Editing a minibinder against a Uma2 family endonuclease

The target is a bacterial Uma2 family endonuclease.

Target sequence: MNEITSLSQLDLNGSYSYGDYLKWKFQERVEIIKGKIMAMSPAPNRLHQRISMKLTKAFLDVFDSHQCELYVAPFDVRFPDSNGKIKTVVQPDLCVICDPNKLDEKGCIGAPDLIVEILSPGNSKREMKDKYELYQEQGVSEYWIVRPEEQHIQIYVLENGRYIGVQPVVEGDVVTSIKFPALSFDTSGLYEL

Starting binder sequence: NLYYFSDQKIFMTFEEFKEFYKEFKGIENPSEKEFKIYFSIYLSGLELLIDDDEWEEVDRLRQ

Co-folded model of the target and the binder:
Amino acid sequence: MNEITSLSQLDLNGSYSYGDYLKWKFQERVEIIKGKIMAMSPAPNRLHQRISMKLTKAFLDVFDSHQCELYVAPFDVRFPDSNGKIKTVVQPDLCVICDPNKLDEKGCIGAPDLIVEILSPGNSKREMKDKYELYQEQGVSEYWIVRPEEQHIQIYVLENGRYIGVQPVVEGDVVTSIKFPALSFDTSGLYEL
Amino acid sequence: NLYYFSDQKIFMTFEEFKEFYKEFKGIENPSEKEFKIYFSIYLSGLELLIDDDEWEEVDRLRQ
């Protein structure tokens, strides 16, 4: 049996599991939602990395000594289906997990308490819609969409199984997490190289 | 925390959005730049809620 060593060897219309994912021997990061490979953009650009580092610093100020644990990509977050099969794996840019029973050697199983996604050029509307629906369905309590081109953060909180959008955070505002009120910081300069 | 109506889909032109935004936020004299920023945010949020065959309408509104 030949190993899968290139993303081009995969049928993008195929159905894949986390078990399949673990056997692949290529460098590209892929995400799988309900068995389908998302058309992933290439590695994050310089700006994405700069924003990611600034957010990580702000989050560590809260979570470094906290009972909840902060993780940054690459870090697998998997979601079992109703039959217990794992056909969904994503790597959020940042996530916070408070339930230690969701953590294992491979990452997280089940919904983090907070997910942050930082958009890059090439992220599609379909990818963003699929992730929004996935995180809502799986019970991610708070979800941040950081949009560097527009220089704002959209925040969603889960109430009764549905996301409610809160006041968006425009560059220069102080952002404060709803679930974690101690997580609060000035977004001035967040989008600067 | 009432920027965004629940999950109801509402297509608005920029001019309709400006009237909605003034009523909703109570802001007396927002700048044109401020309106454009929040309209862009509204459209980006709407894209997450609507069917993908409706994305072309959002693209037209964004112009």

Every structure, gain, loss and neutral effect described here is computed rather than measured.

Is it worth changing the binder's glutamate 47 to lysine, when the glutamate rests against target Lys125 and forms a salt bridge with it? Probably not; binding is predicted to fall sharply. No reliable bound structure emerges. The likely reason is that a positive side chain now faces a positive one, turning attraction into repulsion. The starting design stays.

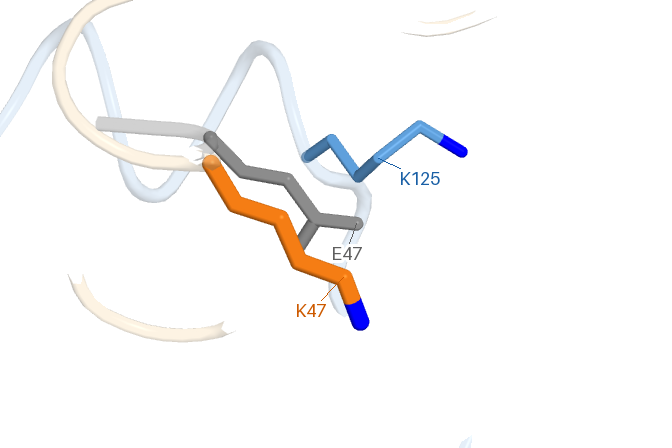
Glutamate 47 to lysine beside target Lys125, with the old side chain gray, the new one orange and the target blue. Dashes in these pictures mark polar contacts in a single prediction; the discussion ignores those that don't recur across predictions.

What is the net effect of changing glutamate 47 to glycine, at the same salt bridge with target Lys125? A large net loss in binding is predicted, and the edit is dropped. The binder's placement is again uncertain. Glycine offers no side chain to the target, and its flexibility may also loosen the binder's second helix.

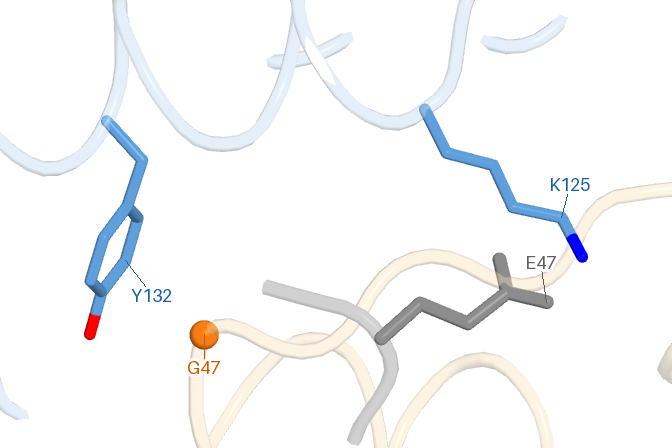
Glutamate 47 to glycine, overlaid on the earlier design's pose, with target Lys125 and Tyr132.

Does changing tyrosine 38 to methionine, glutamate 47 to glutamine and leucine 48 to valine sacrifice binding strength? All three lie in the second helix. Besides the glutamate's salt bridge, the tyrosine covers target Pro168 and Val170, while the leucine nestles among target Met128, Tyr132 and Tyr156 and bonds through its backbone to Lys129. Yes, much predicted strength is sacrificed, so none is kept. With no dependable complex to inspect, this step cannot single out a cause.

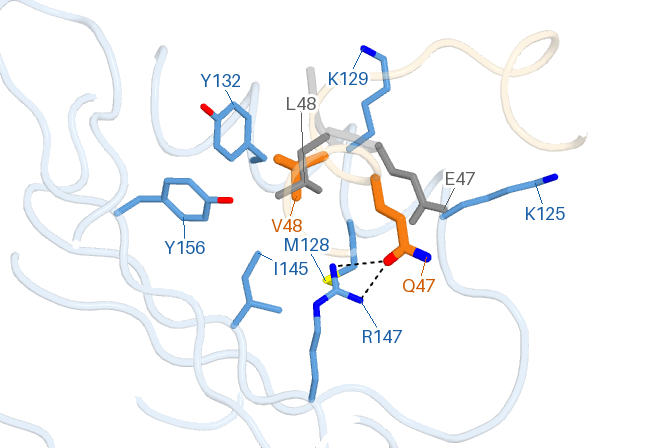
Leucine 48 to valine and glutamate 47 to glutamine, near target Lys125, Met128, Tyr132 and Tyr156.

How would binding shift with asparagine 1 to histidine, isoleucine 37 to threonine and leucine 48 to alanine? The asparagine grazes target Ile164 through Gln167, the isoleucine leans on target Val170, and the leucine fills the hydrophobic patch around target Tyr132. It is predicted to weaken greatly, and the set is discarded. No trustworthy arrangement appears, plausibly because two hydrophobic contacts shrink at once.

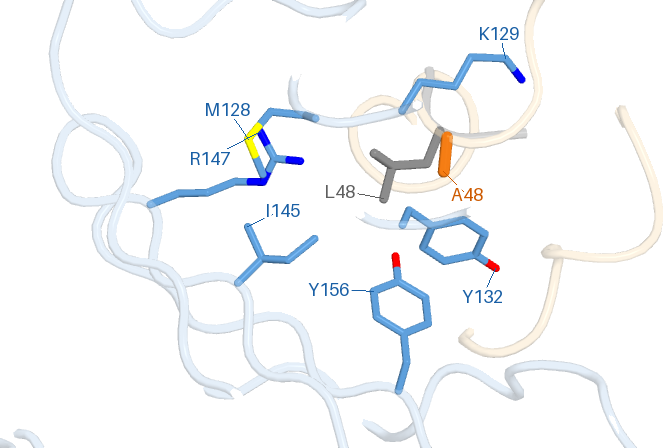
Leucine 48 to alanine, overlaid on the earlier design's pose, with target Met128, Tyr132 and Tyr156.

Are asparagine 1 to valine, glycine 45 to asparagine and leucine 48 to tryptophan expected to increase affinity? Binder Asn1 skims the target loop around Val166, Gly45 brushes target Gln154 and Tyr156, and Leu48 occupies the hydrophobic patch. No; a large decrease is expected, and the starting design stands. The new asparagine and tryptophan both hydrogen-bond to target Tyr156, but binder Tyr38, Ile41 and Leu49 each lose a contact. The added bulk may push the helix out of its seat.

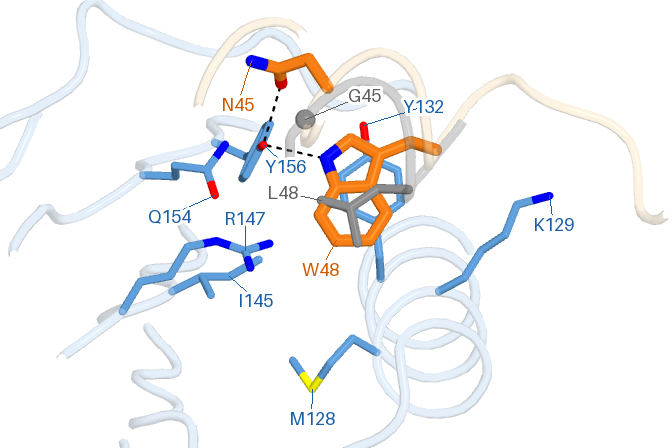
Leucine 48 to tryptophan and glycine 45 to asparagine, near target Tyr132, Ile145 and Tyr156.

Does the binder gain or lose affinity with glutamate 47 to glutamine, leucine 48 to valine and isoleucine 50 to alanine? These positions hold target Lys125, the hydrophobic patch and, through the backbone, target Lys129. Neither; predicted affinity is roughly conserved, and the edits are not adopted. The glutamine hydrogen-bonds to target Arg147, the valine still meets target Tyr132 and Tyr156, and binder Ser44 gains bonds to target Arg147 and His152, perhaps offsetting lost salt bridges. This casts suspicion on tyrosine 38 to methionine in the third step, without isolating it.

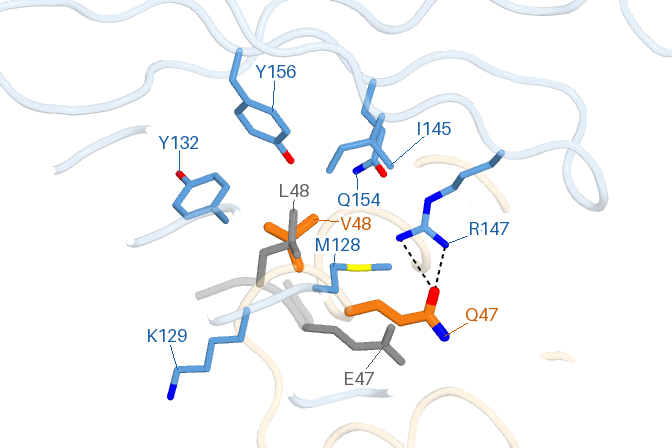
Leucine 48 to valine and glutamate 47 to glutamine, near target Tyr132, Arg147 and Tyr156.

Is serine 44 to asparagine worth making, where the second helix lies against target Arg147? Probably, yes. A gain in binding is predicted, and this becomes the best design so far. The asparagine keeps that contact and hydrogen-bonds to target Glu150, as binder Ser40 now does too. A longer side chain that both donates and accepts hydrogen bonds seems to suit this patch of mixed charge.

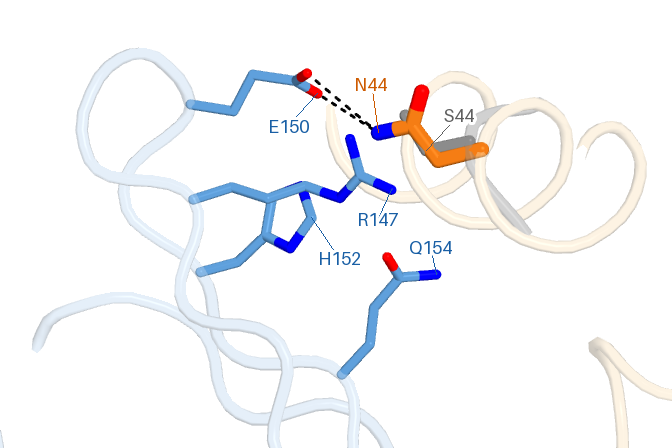
Serine 44 to asparagine, with target Arg147, Glu150, His152 and Gln154.

What is the net effect of phenylalanine 39 to tyrosine, at a second-helix position with no lasting target contact? A net loss in binding is computed, so phenylalanine stays. The tyrosine does not engage the target either, but neighbouring binder Tyr38 loses target Val170, which suggests an indirect effect on how the helix sits.

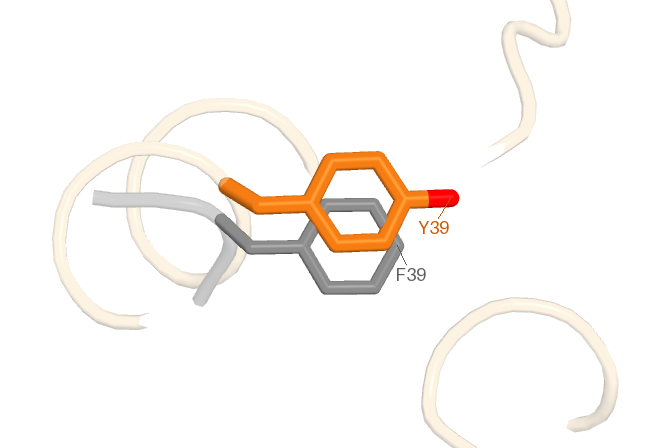
Phenylalanine 39 to tyrosine, with no target residue near enough to draw.

Do tyrosine 3 to lysine, serine 6 to proline and asparagine 44 to aspartate cost binding strength? The first two sit in a loop that brushes target Gly165, and the asparagine contacts target Arg147 and Glu150. No, modelled strength is about preserved, and the best design so far stays. The aspartate forms a salt bridge with target Arg147 and a hydrogen bond to His152, but lies close to the target's negative Glu150. Attraction and repulsion may cancel, though new loop contacts blur the comparison.

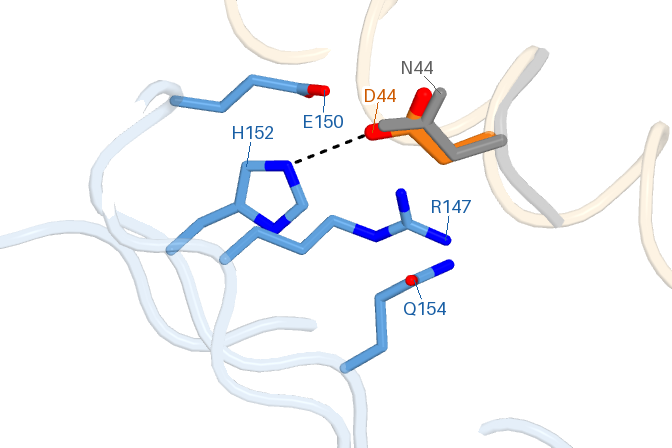
Asparagine 44 to aspartate, with target Arg147, Glu150 and His152.

How would binding shift with tyrosine 38 to methionine, leucine 48 to alanine and aspartate 59 to alanine? The tyrosine covers target Pro168 and Val170, the leucine fills the hydrophobic patch, and the aspartate, in the third helix, pairs with target Lys125. It is expected to weaken severely, and the edits are left behind. No convincing complex forms, possibly because three separate anchors are disturbed together.

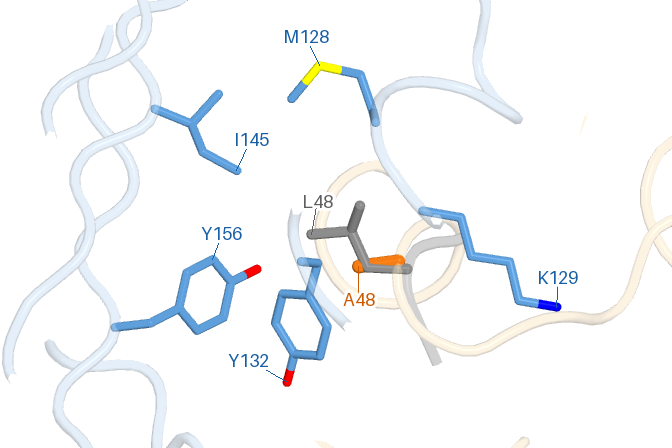
Leucine 48 to alanine, with target Met128, Tyr132 and Tyr156.

Should leucine 2 to phenylalanine, isoleucine 41 to methionine and leucine 49 to isoleucine raise affinity? Binder Leu2 grazes target Gln167, Ile41 fits against target His152, Gln154 and Pro168, and Leu49 meets target Tyr132. No; a steep decrease is expected, and none carries forward. The phenylalanine adds loop contacts and the new isoleucine keeps target Tyr132, while the methionine trades target Gln154, including a backbone hydrogen bond, for Val170. Binder Ser40 and Trp55 also lose contacts, hinting at a poorer overall fit.

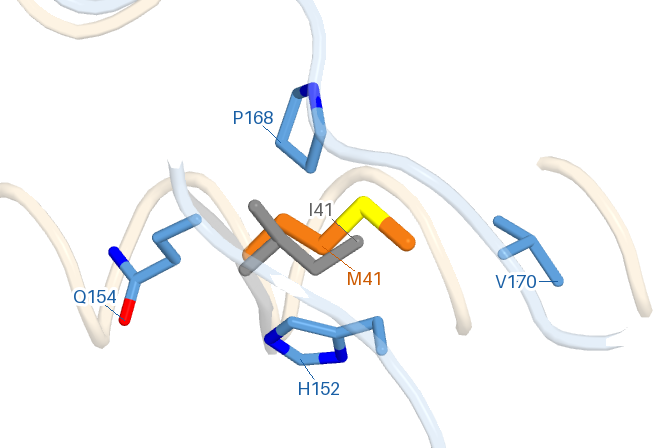
Isoleucine 41 to methionine, with target His152, Gln154, Pro168 and Val170.

Is affinity gained or lost with phenylalanine 5 to serine, tyrosine 38 to tryptophan and isoleucine 50 to leucine? The phenylalanine has no regular target partner, the tyrosine covers target Pro168 and Val170, and the isoleucine's backbone bonds to target Lys129. Predicted affinity is lost, so the set is dropped. The new residues make the same contacts as the old, leaving the loss unexplained.

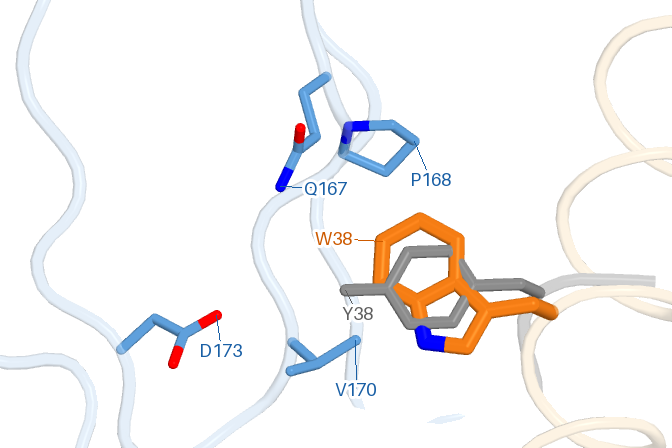
Tyrosine 38 to tryptophan, with target Gln167, Pro168, Val170 and Asp173.

Is it worth combining serine 40 to glycine, glutamate 47 to aspartate and leucine 48 to phenylalanine, at the contacts with target Glu150, Lys125 and the hydrophobic patch? Probably not; binding is predicted to fall far, and nothing is kept. The binder finds no clear position. A missing hydroxyl, a shorter acid and a bulkier ring could each contribute.

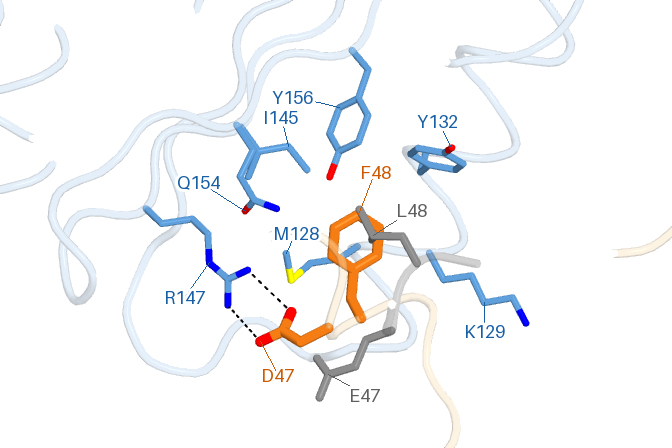
Leucine 48 to phenylalanine and glutamate 47 to aspartate, near target Met128, Tyr132, Arg147 and Tyr156.

What is the net effect of asparagine 44 to isoleucine, where the asparagine touches target Arg147 and bonds to Glu150? A large net loss in binding is predicted, so asparagine remains. Isoleucine presses against both target residues, but its side chain cannot hydrogen-bond, and binder Ser40 loses its bond too. Covering charged groups with a nonpolar side chain is probably costly.

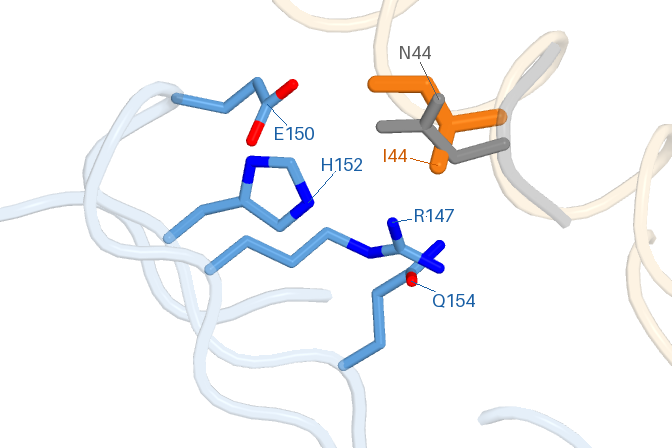
Asparagine 44 to isoleucine, with target Arg147, Glu150 and His152.

Do phenylalanine 14 to tyrosine, isoleucine 27 to valine and tyrosine 38 to phenylalanine sacrifice strength? Only the last position holds the target, at Pro168 and Val170. Yes, computed strength declines, and the edits are set aside. The new ring keeps both contacts, so these do not explain the result. The missing hydroxyl or changes within the binder's fold might matter.

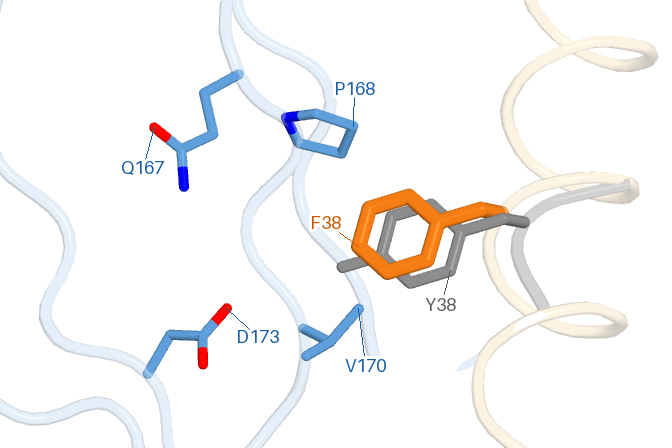
Tyrosine 38 to phenylalanine, with target Pro168, Val170 and Asp173.

How would binding shift with leucine 2 to isoleucine, tyrosine 3 to lysine and aspartate 7 to asparagine? All three lie in the binder's opening loop and only skim the target stretch from Tyr163 to Gln167. It is predicted to strengthen, making this the best design so far. The isoleucine settles on target Val166 and the asparagine on Ile164, while the lysine touches only lightly. Binder Phe5 and Ser6 gain backbone hydrogen bonds with the backbone of target Gly165. This strand-like pairing may explain the gain, though no single edit can be credited.

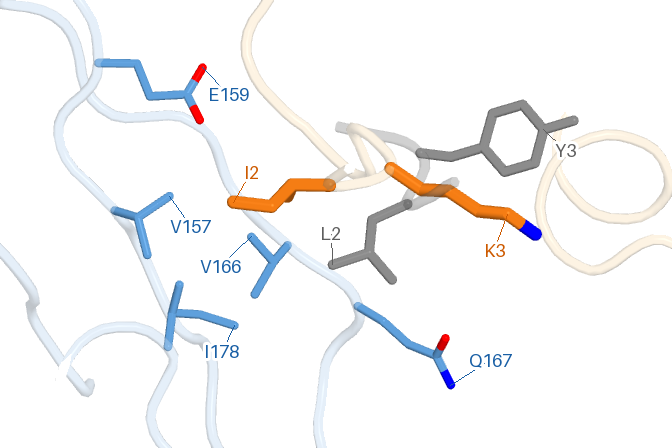
Tyrosine 3 to lysine and leucine 2 to isoleucine, near target Glu159, Val166 and Gln167.

Is glutamate 47 to glycine expected to increase affinity in this newer design, where the glutamate still pairs with target Lys125? No; a large decrease is expected, and glutamate stays. As before, the bound structure is unreliable, so the new loop contacts apparently cannot make up for the change.

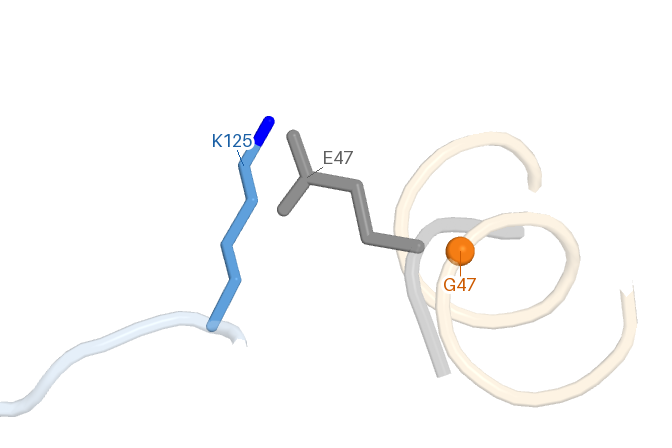
Glutamate 47 to glycine, with target Lys125.

Does leucine 49 to tyrosine gain or lose affinity, where the end of the second helix meets target Tyr132? It loses a great deal of predicted affinity and is not kept. The tyrosine still meets Tyr132 and binder Leu48 picks up target Ile145, but binder Asn44 loses a hydrogen bond it has by now formed with target His152. The larger ring may nudge the helix out of line.

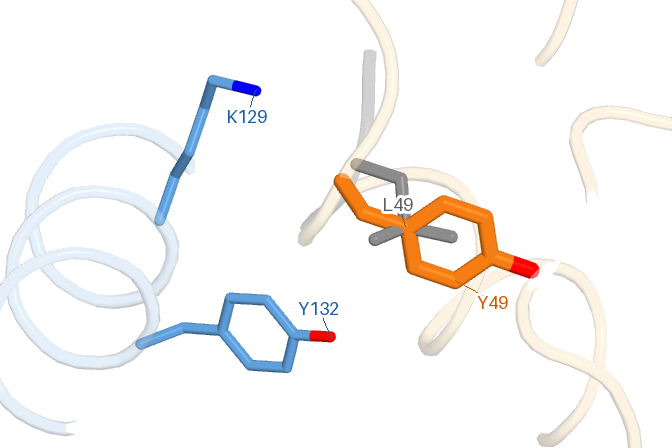
Leucine 49 to tyrosine, with target Lys129 and Tyr132.

The overall best design carries leucine 2 to isoleucine, tyrosine 3 to lysine, aspartate 7 to asparagine and serine 44 to asparagine. Its interface is modelled with confidence, and it is predicted to bind far better than the start.

Final binder sequence: NIKYFSNQKIFMTFEEFKEFYKEFKGIENPSEKEFKIYFSIYLNGLELLIDDDEWEEVDRLRQ

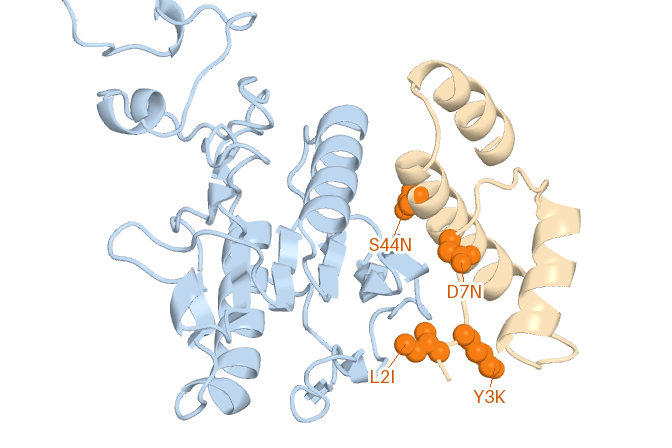
The whole final complex, with the target pale blue, the binder pale orange and the changed side chains as orange spheres.

The predictions favor a binder whose second helix carries closely fitted side chains: Tyr38 on target Pro168 and Val170, Ile41 on target His152 and Pro168, and Leu48 and Leu49 around target Tyr132. Binder position 44 does best with a hydrogen-bonding group such as asparagine, facing target Arg147, Glu150 and His152. The target's positive Lys125, Arg126 and Lys129 are met by the binder's acidic Glu47, Asp52 and Asp59 and the ring of Trp55. An opening loop that pairs with the backbone of target Gly165 appears to add a further hold.

The predictions disfavor lysine or glycine at binder position 47, isoleucine at 44, and tyrosine at 39 or 49. Every combination that replaces binder Tyr38, or puts alanine or an aromatic ring at 48, also fares worse, whereas glutamine at 47 with valine at 48 is tolerated in one setting. New contacts seem to help only when the rest of the interface stays in place.